The target was a PaaI family thioesterase from Nonomuraea typhae, with this sequence: MTPEEGDAILRDYFAPWIQDLGLRVEEVGERHAVVRLPWSEALARAGGGLCGQAMMAAADTATVVAISSARGGFVPMTTVQQSTAFQRPVAGEDVLIHVRITKLGKTLAFSEITLTPDGATDPAAQASTVYAILG

The starting design was a minibinder of 89 residues: SVHETIDLPANTLFTFTYDDPDNGYTKEVDFVYLLAYDEYPVDADPESYDGLPVDADVEIDKEKNEVTVTVTYPGGTQDIIFKINFLNN

Computed backbone of the complex, before any changes:
Amino acid sequence: MTPEEGDAILRDYFAPWIQDLGLRVEEVGERHAVVRLPWSEALARAGGGLCGQAMMAAADTATVVAISSARGGFVPMTTVQQSTAFQRPVAGEDVLIHVRITKLGKTLAFSEITLTPDGATDPAAQASTVYAILG
Amino acid sequence: SVHETIDLPANTLFTFTYDDPDNGYTKEVDFVYLLAYDEYPVDADPESYDGLPVDADVEIDKEKNEVTVTVTYPGGTQDIIFKINFLNN
């Protein structure tokens, strides 16, 4: 799967408000994806920081891209669990979302995600997900 | 064959670990009961102690609420049969 095919998945299979996040796929592989969440004032919470809801939605959405890449294209799937820890505020910076699939079964996929401001070494948030693959 | 009974709550990952040192493998079996779909996907992920090939096949019998995991290893096969008790929410 290519980053362009990943961007097509983001356009074709998600609700309009998820598409409004403006996510763009930068890398995909057999067990990983890198997705960019561009900074937008529309995503700022009171106080000017990137809202946690955007980060949670972006991590969940980026996981779909990684699993689809691992499967050679989009397949129906659903989130079973997501845990997100918010560690530092983000303001005025794009976020790079690194998804690593830690375990990929026939029907269940387990992933670890970091959300790191562009150019930073330390994540602003970390997530883990469990997905069920339905198709 | 080996027989197990598990209590499976809805929408929660449940992991069962089975260790078979006589046949040189360990097995992790992951269960999720997806309440909204009335489905319970199952994955088995056997690990070989010695790098020899080990594989697993999963068969679900929804009429009996049973899951059969068949492990294939160089010396033969082993069935692990799980009877599922779905916990009320």

The site lay mostly on the target's strands, at Thr78, Val80, Gln81, Lys103, Leu108, Phe110, Val130, Ala132 and Ile133, with Gly105, Lys106, Thr107 and Leu134 in loops. All structures and all shifts in binding described here were computed, and none was checked by experiment. Each variant was made from the best design up to that point, called the parent, and compared with it.

Changing the binder's leucine 13 to isoleucine, in a loop, was predicted to be deleterious. Neither the starting design nor the variant could be placed reliably on the target, so no contacts explained the result. Leucine was kept.

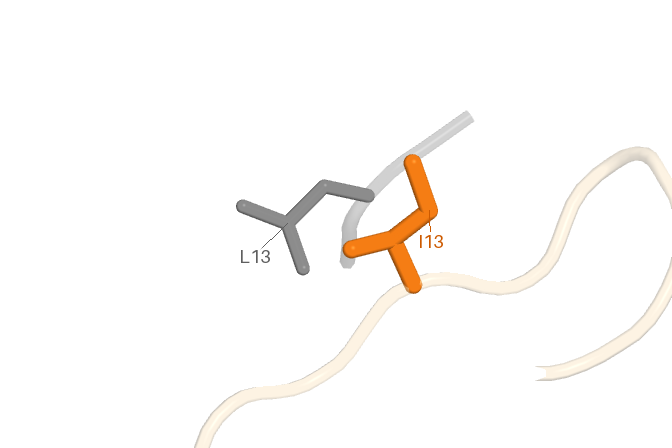
Leucine 13 to isoleucine, with the old binder laid onto the new pose, the old side chain gray and the new one orange; target residues, blue in other close-ups, were too distant to draw. In every panel, a dashed line is a polar contact in that particular model; the description keeps to bonds found in a majority of the models.

The substitution of lysine 27 to leucine, in the binder's third strand, scored above the starting design. The binder now took a defined position on the target, although Leu27 itself made no lasting contact there. The benefit was probably indirect: replacing a flexible, charged side chain with a hydrophobic one may have steadied the strand or its packing within the binder. This variant became the parent.

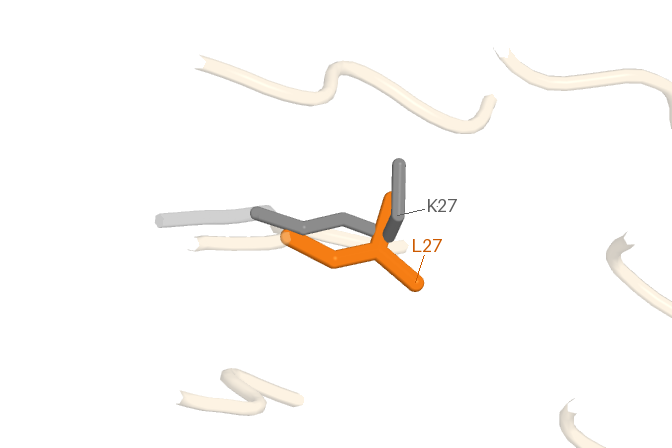
Lysine 27 to leucine on the binder, with no target residue near enough to be drawn.

When aspartate 43 was changed to serine in the binder's fourth strand, the modelled interface deteriorated sharply. In the parent, Asp43 lay against the target's Gly105, Lys106, Thr107 and Leu108. It hydrogen bonded to the backbone of Lys106, Thr107 and Leu108, and to the Thr107 side chain. With serine, the binder had no dependable placement. A carboxylate can accept hydrogen bonds from a run of backbone amides, and the shorter, neutral serine probably could not serve as the same anchor.

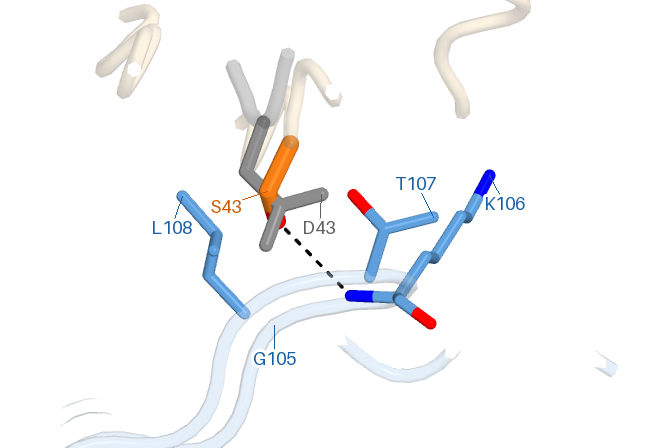
Aspartate 43 to serine, beside the target's Gly105, Lys106, Thr107 and Leu108.

A variant combining aspartate 30 to glutamate with leucine 34 to glutamate, both in the third strand, scored far below the parent. The binder's Asp30 had formed a salt bridge with the target's Lys103, and its Leu34 had rested on the target's Ala132. Afterwards, the binding mode was uncertain. Glutamate at position 30 kept the charge but lengthened its reach, while at position 34 it put a charge where a nonpolar contact had been. Either could have been responsible.

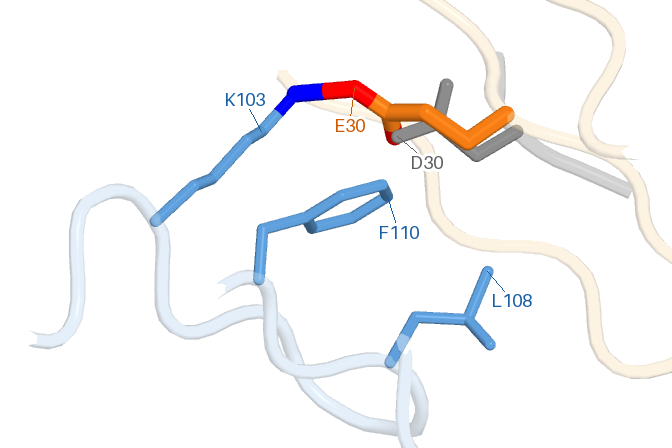
Aspartate 30 to glutamate, with the target's Lys103, Leu108 and Phe110.

Changing aspartate 45 to lysine, in the fourth strand, was predicted to weaken binding. Asp45 had sat against the target's Lys103, and the variant no longer settled into a clear pose. The charge reversal would have brought one lysine up to another, which made repulsion a likely cause.

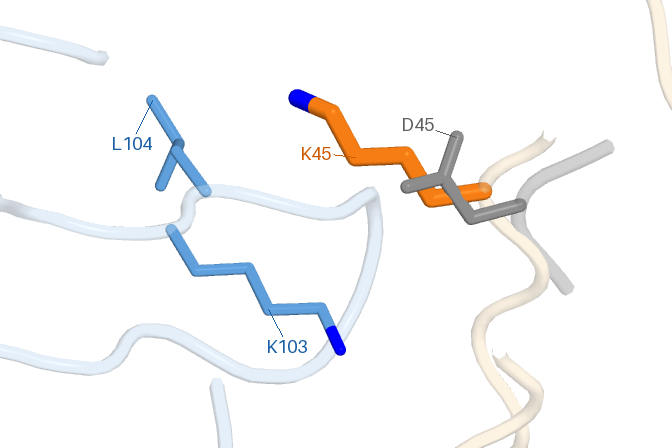
Aspartate 45 to lysine, near the target's Lys103 and Leu104.

Tyrosine 37 to serine, in a binder loop, was paired with aspartate 43 to asparagine, and the variant scored below the parent. Tyr37 had lain against the target's Thr78 and Leu134, while Asp43 had held the target segment from Gly105 to Leu108. No trustworthy pose remained. Serine lacks the broad face of an aromatic ring, and asparagine keeps the size of aspartate but loses its charge and trades an acceptor oxygen for a donor group. Both were plausible costs, but their shares could not be separated.

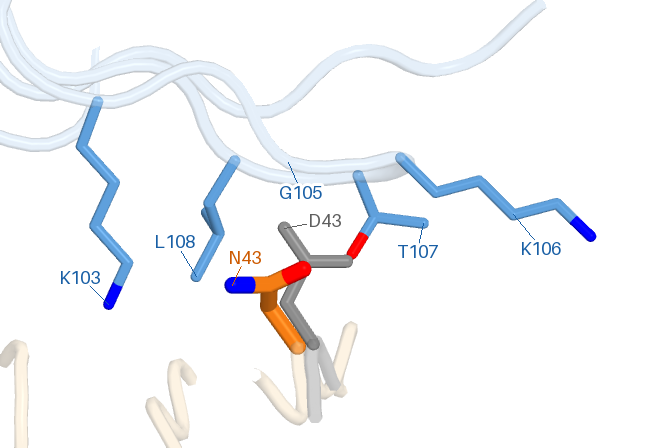
Aspartate 43 to asparagine, with the target's Lys103 and Gly105 through Leu108.

With glutamate 28 to arginine in the third strand and glutamate 39 to arginine in the fourth, the modelled interface improved. Glu28 had made a salt bridge with the target's Lys103; Arg28 still touched that lysine but brought a like charge close to it. Glu39 had had no consistent partner, whereas Arg39 hydrogen bonded to the backbone of the target's Leu134. Arginine's long reach and donor groups suit an exposed backbone oxygen, so the new bond may have outweighed the lost charge pair, though this variant isolated neither effect. Both substitutions were carried forward.

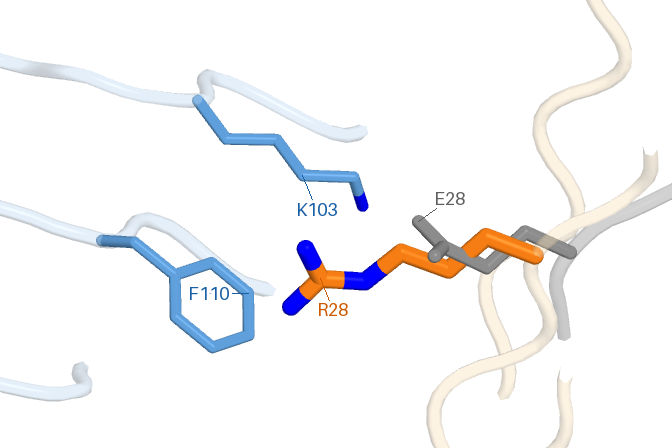
Glutamate 28 to arginine, beside the target's Lys103 and Phe110.

On this new parent, leucine 13 to lysine was predicted to be strongly deleterious. From its loop, Leu13 had leaned on the target's Phe110, and with lysine there the binder could not be positioned with any certainty. Leucine suits an aromatic surface, whereas a charged amine is costly to remove from water, which probably contributed to the loss.

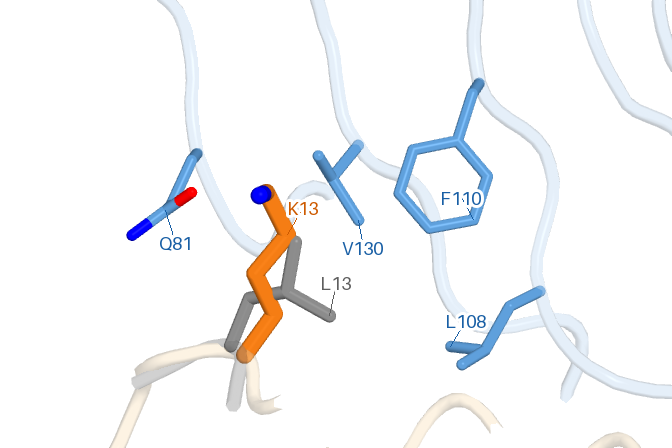
Leucine 13 to lysine, among the target's Gln81, Leu108, Phe110 and Val130.

Leucine 13 to glutamate, which put the opposite charge at the same position, scored below the parent, though less severely. Glu13 stayed in contact with the target's Phe110, as leucine had, so the difference seemed to lie in the quality of that contact: a carboxylate is a poor partner for a nonpolar ring. Since isoleucine had also fallen short in the starting design, leucine's shape may have mattered along with its hydrophobicity.

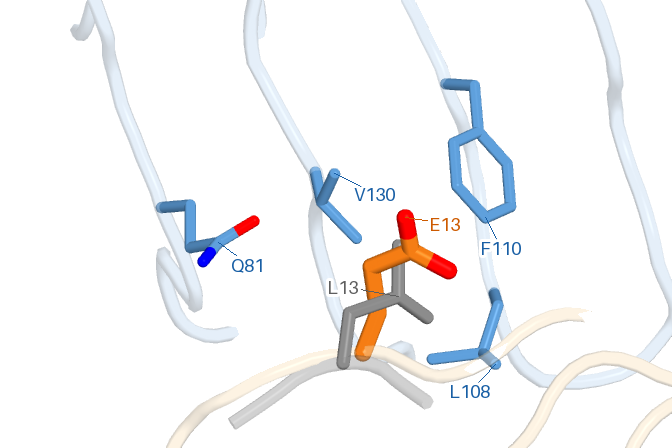
Leucine 13 to glutamate, among the target's Gln81, Leu108, Phe110 and Val130.

Changing proline 41 to phenylalanine, in the fourth strand, was predicted to strengthen binding greatly. Proline had reached only the target's Leu108, but the phenyl ring spread across Thr107, Leu108, Ala132 and Leu134. The binder's Leu34 also shifted from the target's Ala132 to Val80. The larger side chain appeared to fill a mostly nonpolar patch that proline had left open. Removing proline also restored a backbone amide hydrogen, which may have suited the strand. This variant became the parent.

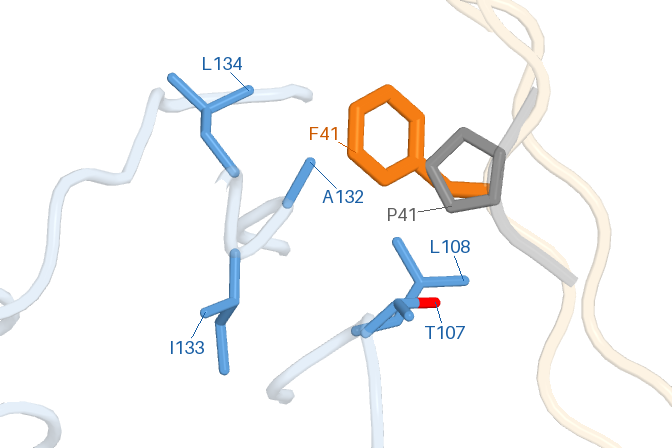
Proline 41 to phenylalanine, with the target's Thr107, Leu108, Ala132, Ile133 and Leu134.

Leucine 34 to asparagine and tyrosine 37 to glutamine were introduced together, and the modelled interface deteriorated markedly. Where Leu34 had rested on the target's Val80, Asn34 only grazed Thr78. Gln37 kept tyrosine's contact with the target's Leu134 but lost the one with Thr78. Polar amides probably covered this side of the site less well than an aliphatic chain and an aromatic ring, although the loss could not be assigned to either position alone.

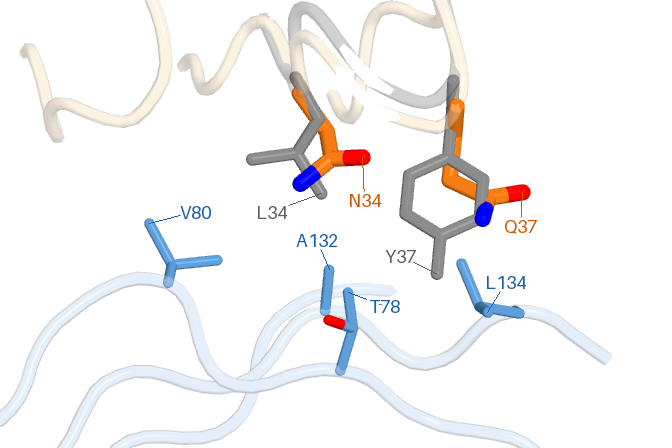
Tyrosine 37 to glutamine and leucine 34 to asparagine, with the target's Thr78, Val80, Ala132 and Leu134.

The combination of arginine 28 to glutamate and proline 53 to aspartate was predicted to be neutral. Glu28 regained its salt bridge with the target's Lys103 in place of the like-charge contact, but the binder's Asp45 lost its own salt bridge to that lysine. One acidic partner seemed simply to have replaced another. Position 53, in a binder loop, had no sustained contact with the target as either residue. The parent was retained.

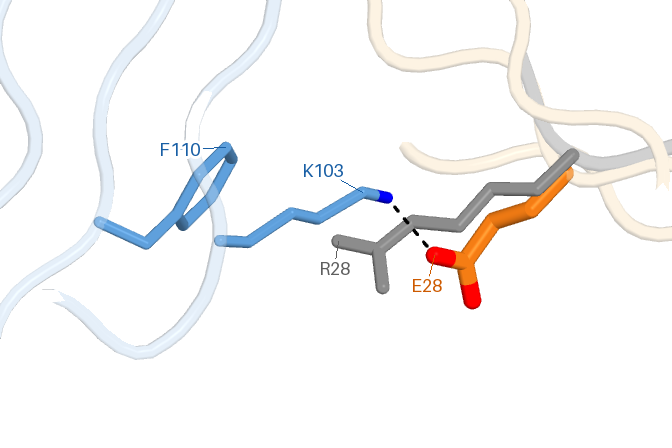
Arginine 28 to glutamate, beside the target's Lys103 and Phe110.

Lysine 83 to aspartate, in the binder's seventh strand, scored about level with the parent. Neither side chain engaged the target steadily, which probably explained why even a charge reversal made so little difference. The substitution was not kept.

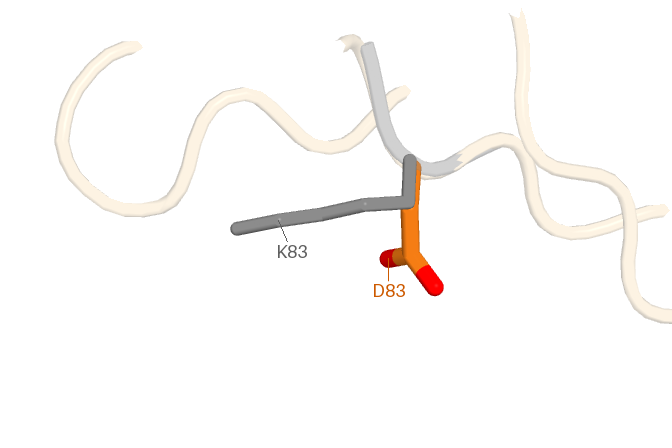
Lysine 83 to aspartate on the binder, with no target residue close enough to show.

A variant changing leucine 34 to phenylalanine scored far below the parent. Leucine had contacted the target's Val80, whereas the ring lay against Thr78 instead. Hydrophobicity alone was evidently not enough at this position. The bulkier, more rigid side chain may have been unable to fit where leucine did, exchanging a nonpolar partner for a partly polar one.

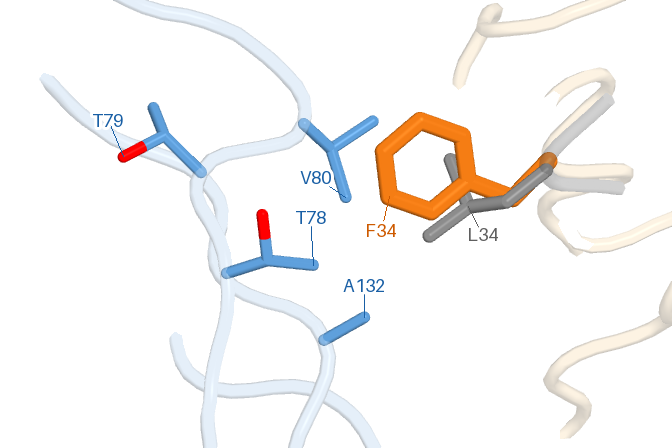
Leucine 34 to phenylalanine, with the target's Thr78, Thr79, Val80 and Ala132.

Made on its own, proline 53 to aspartate left predicted binding essentially unchanged, and the parent stood. The loop position again had no regular partner on the target. The contact between the binder's Leu34 and the target's Val80 dropped out without an evident penalty, so losing that contact was probably not the whole explanation for the results at position 34. This variant also suggested that arginine 28 to glutamate had been close to neutral in the earlier pair.

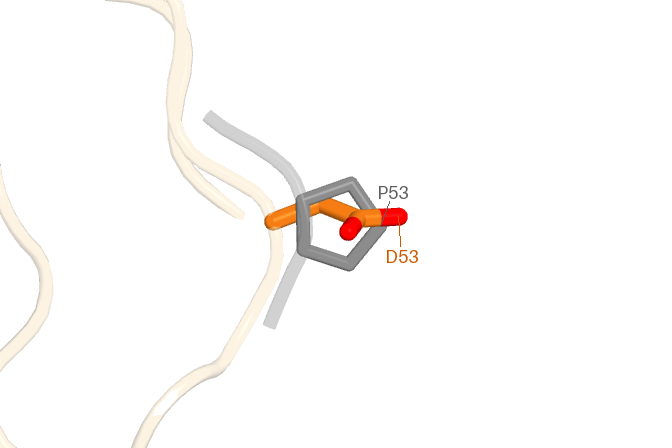
Proline 53 to aspartate on the binder, with no target residue within drawing distance.

Leucine 13 to proline together with phenylalanine 41 to lysine was predicted to weaken binding. Pro13 left the target's Phe110 for Val80, Gln81 and Val130. Lys41 still lay along the target's Thr107 and Leu108 and gained a hydrogen bond to the Ile133 backbone, but gave up the ring's contacts with Ala132 and Leu134. Elsewhere, the binder's Leu34 moved from the target's Val80 back to Ala132, its Tyr37 lost the target's Thr78, and its Arg39 lost the bond to the target's Leu134. The new contacts apparently did not repay this wider rearrangement, for which neither substitution could be singled out.

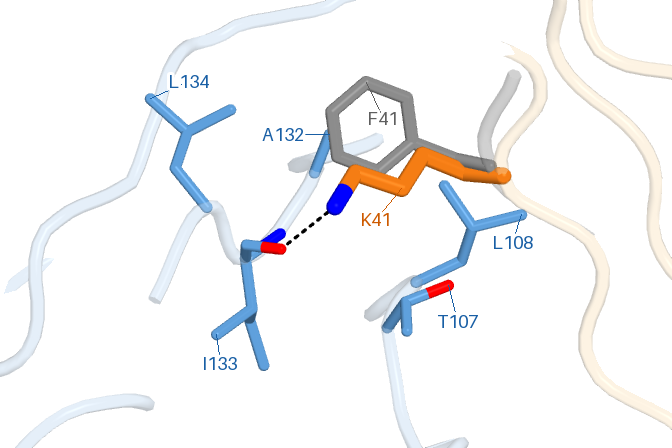
Phenylalanine 41 to lysine, with the target's Thr107, Leu108, Ala132, Ile133 and Leu134.

After arginine 39 was changed to tyrosine, the modelled interface deteriorated. Arginine's hydrogen bond to the backbone of the target's Leu134 disappeared, and Tyr39 found no stable contact in its place. The binder's Tyr37 also came away from the target's Thr78. A new hydrogen bond from the binder's Thr12 to the target's Gln81, and contact between the binder's Asp43 and the target's Leu108, did not compensate. The result supported the inference that Arg39 had contributed to the earlier gain from the paired arginines.

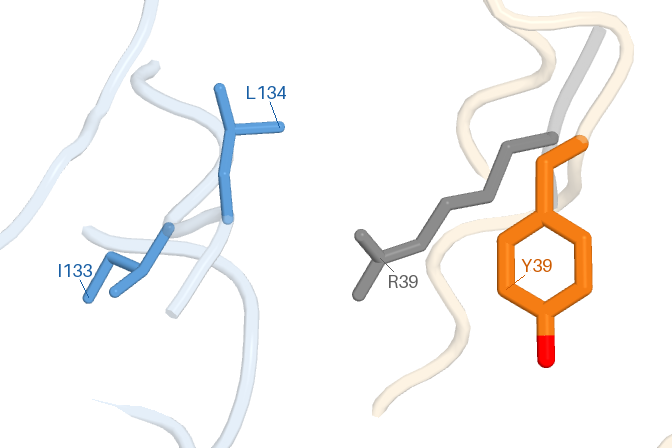
Arginine 39 to tyrosine, beside the target's Ile133 and Leu134.

The best design overall carried lysine 27 to leucine, glutamate 28 to arginine, glutamate 39 to arginine and proline 41 to phenylalanine. It scored far above the starting design, and its interface was predicted with confidence. Its sequence was: SVHETIDLPANTLFTFTYDDPDNGYTLRVDFVYLLAYDRYFVDADPESYDGLPVDADVEIDKEKNEVTVTVTYPGGTQDIIFKINFLNN

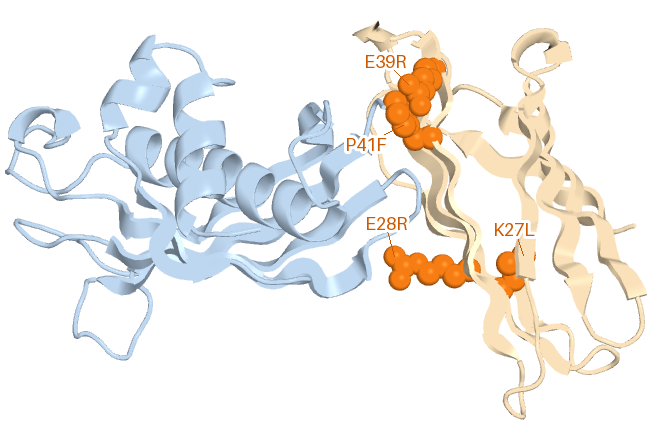
The whole final complex, with the target pale blue, the binder pale orange and the side chains that differ from the start as orange spheres.

Taken together, the predictions favored a binder that combined a polar anchor with closely fitted nonpolar packing. The anchor was aspartate at binder position 43, hydrogen bonded to the target backbone from Lys106 to Leu108. Beside it, they favored phenylalanine at position 41 to cover the target's Thr107, Leu108, Ala132 and Leu134. Leucine was preferred at position 13, against the target's Phe110, and at position 34, near the target's Val80. The binder's Val32, which was never varied, lay on the target's Val80 and Leu108. Its Tyr37, varied only in pairs, covered the target's Thr78 and Leu134.

Around that core, the predictions favored arginine at binder position 39 to reach the backbone of the target's Leu134, aspartates at positions 30 and 45 to pair with the target's Lys103, and leucine over lysine at position 27, probably for indirect reasons. Position 28 appeared to tolerate either charge, and the substitutions at 53 and 83 mattered little. The changes to avoid were removing the carboxylate at 43, placing a positive charge at 45, putting charged or polar side chains on the nonpolar contacts, and adding aromatic bulk at 34.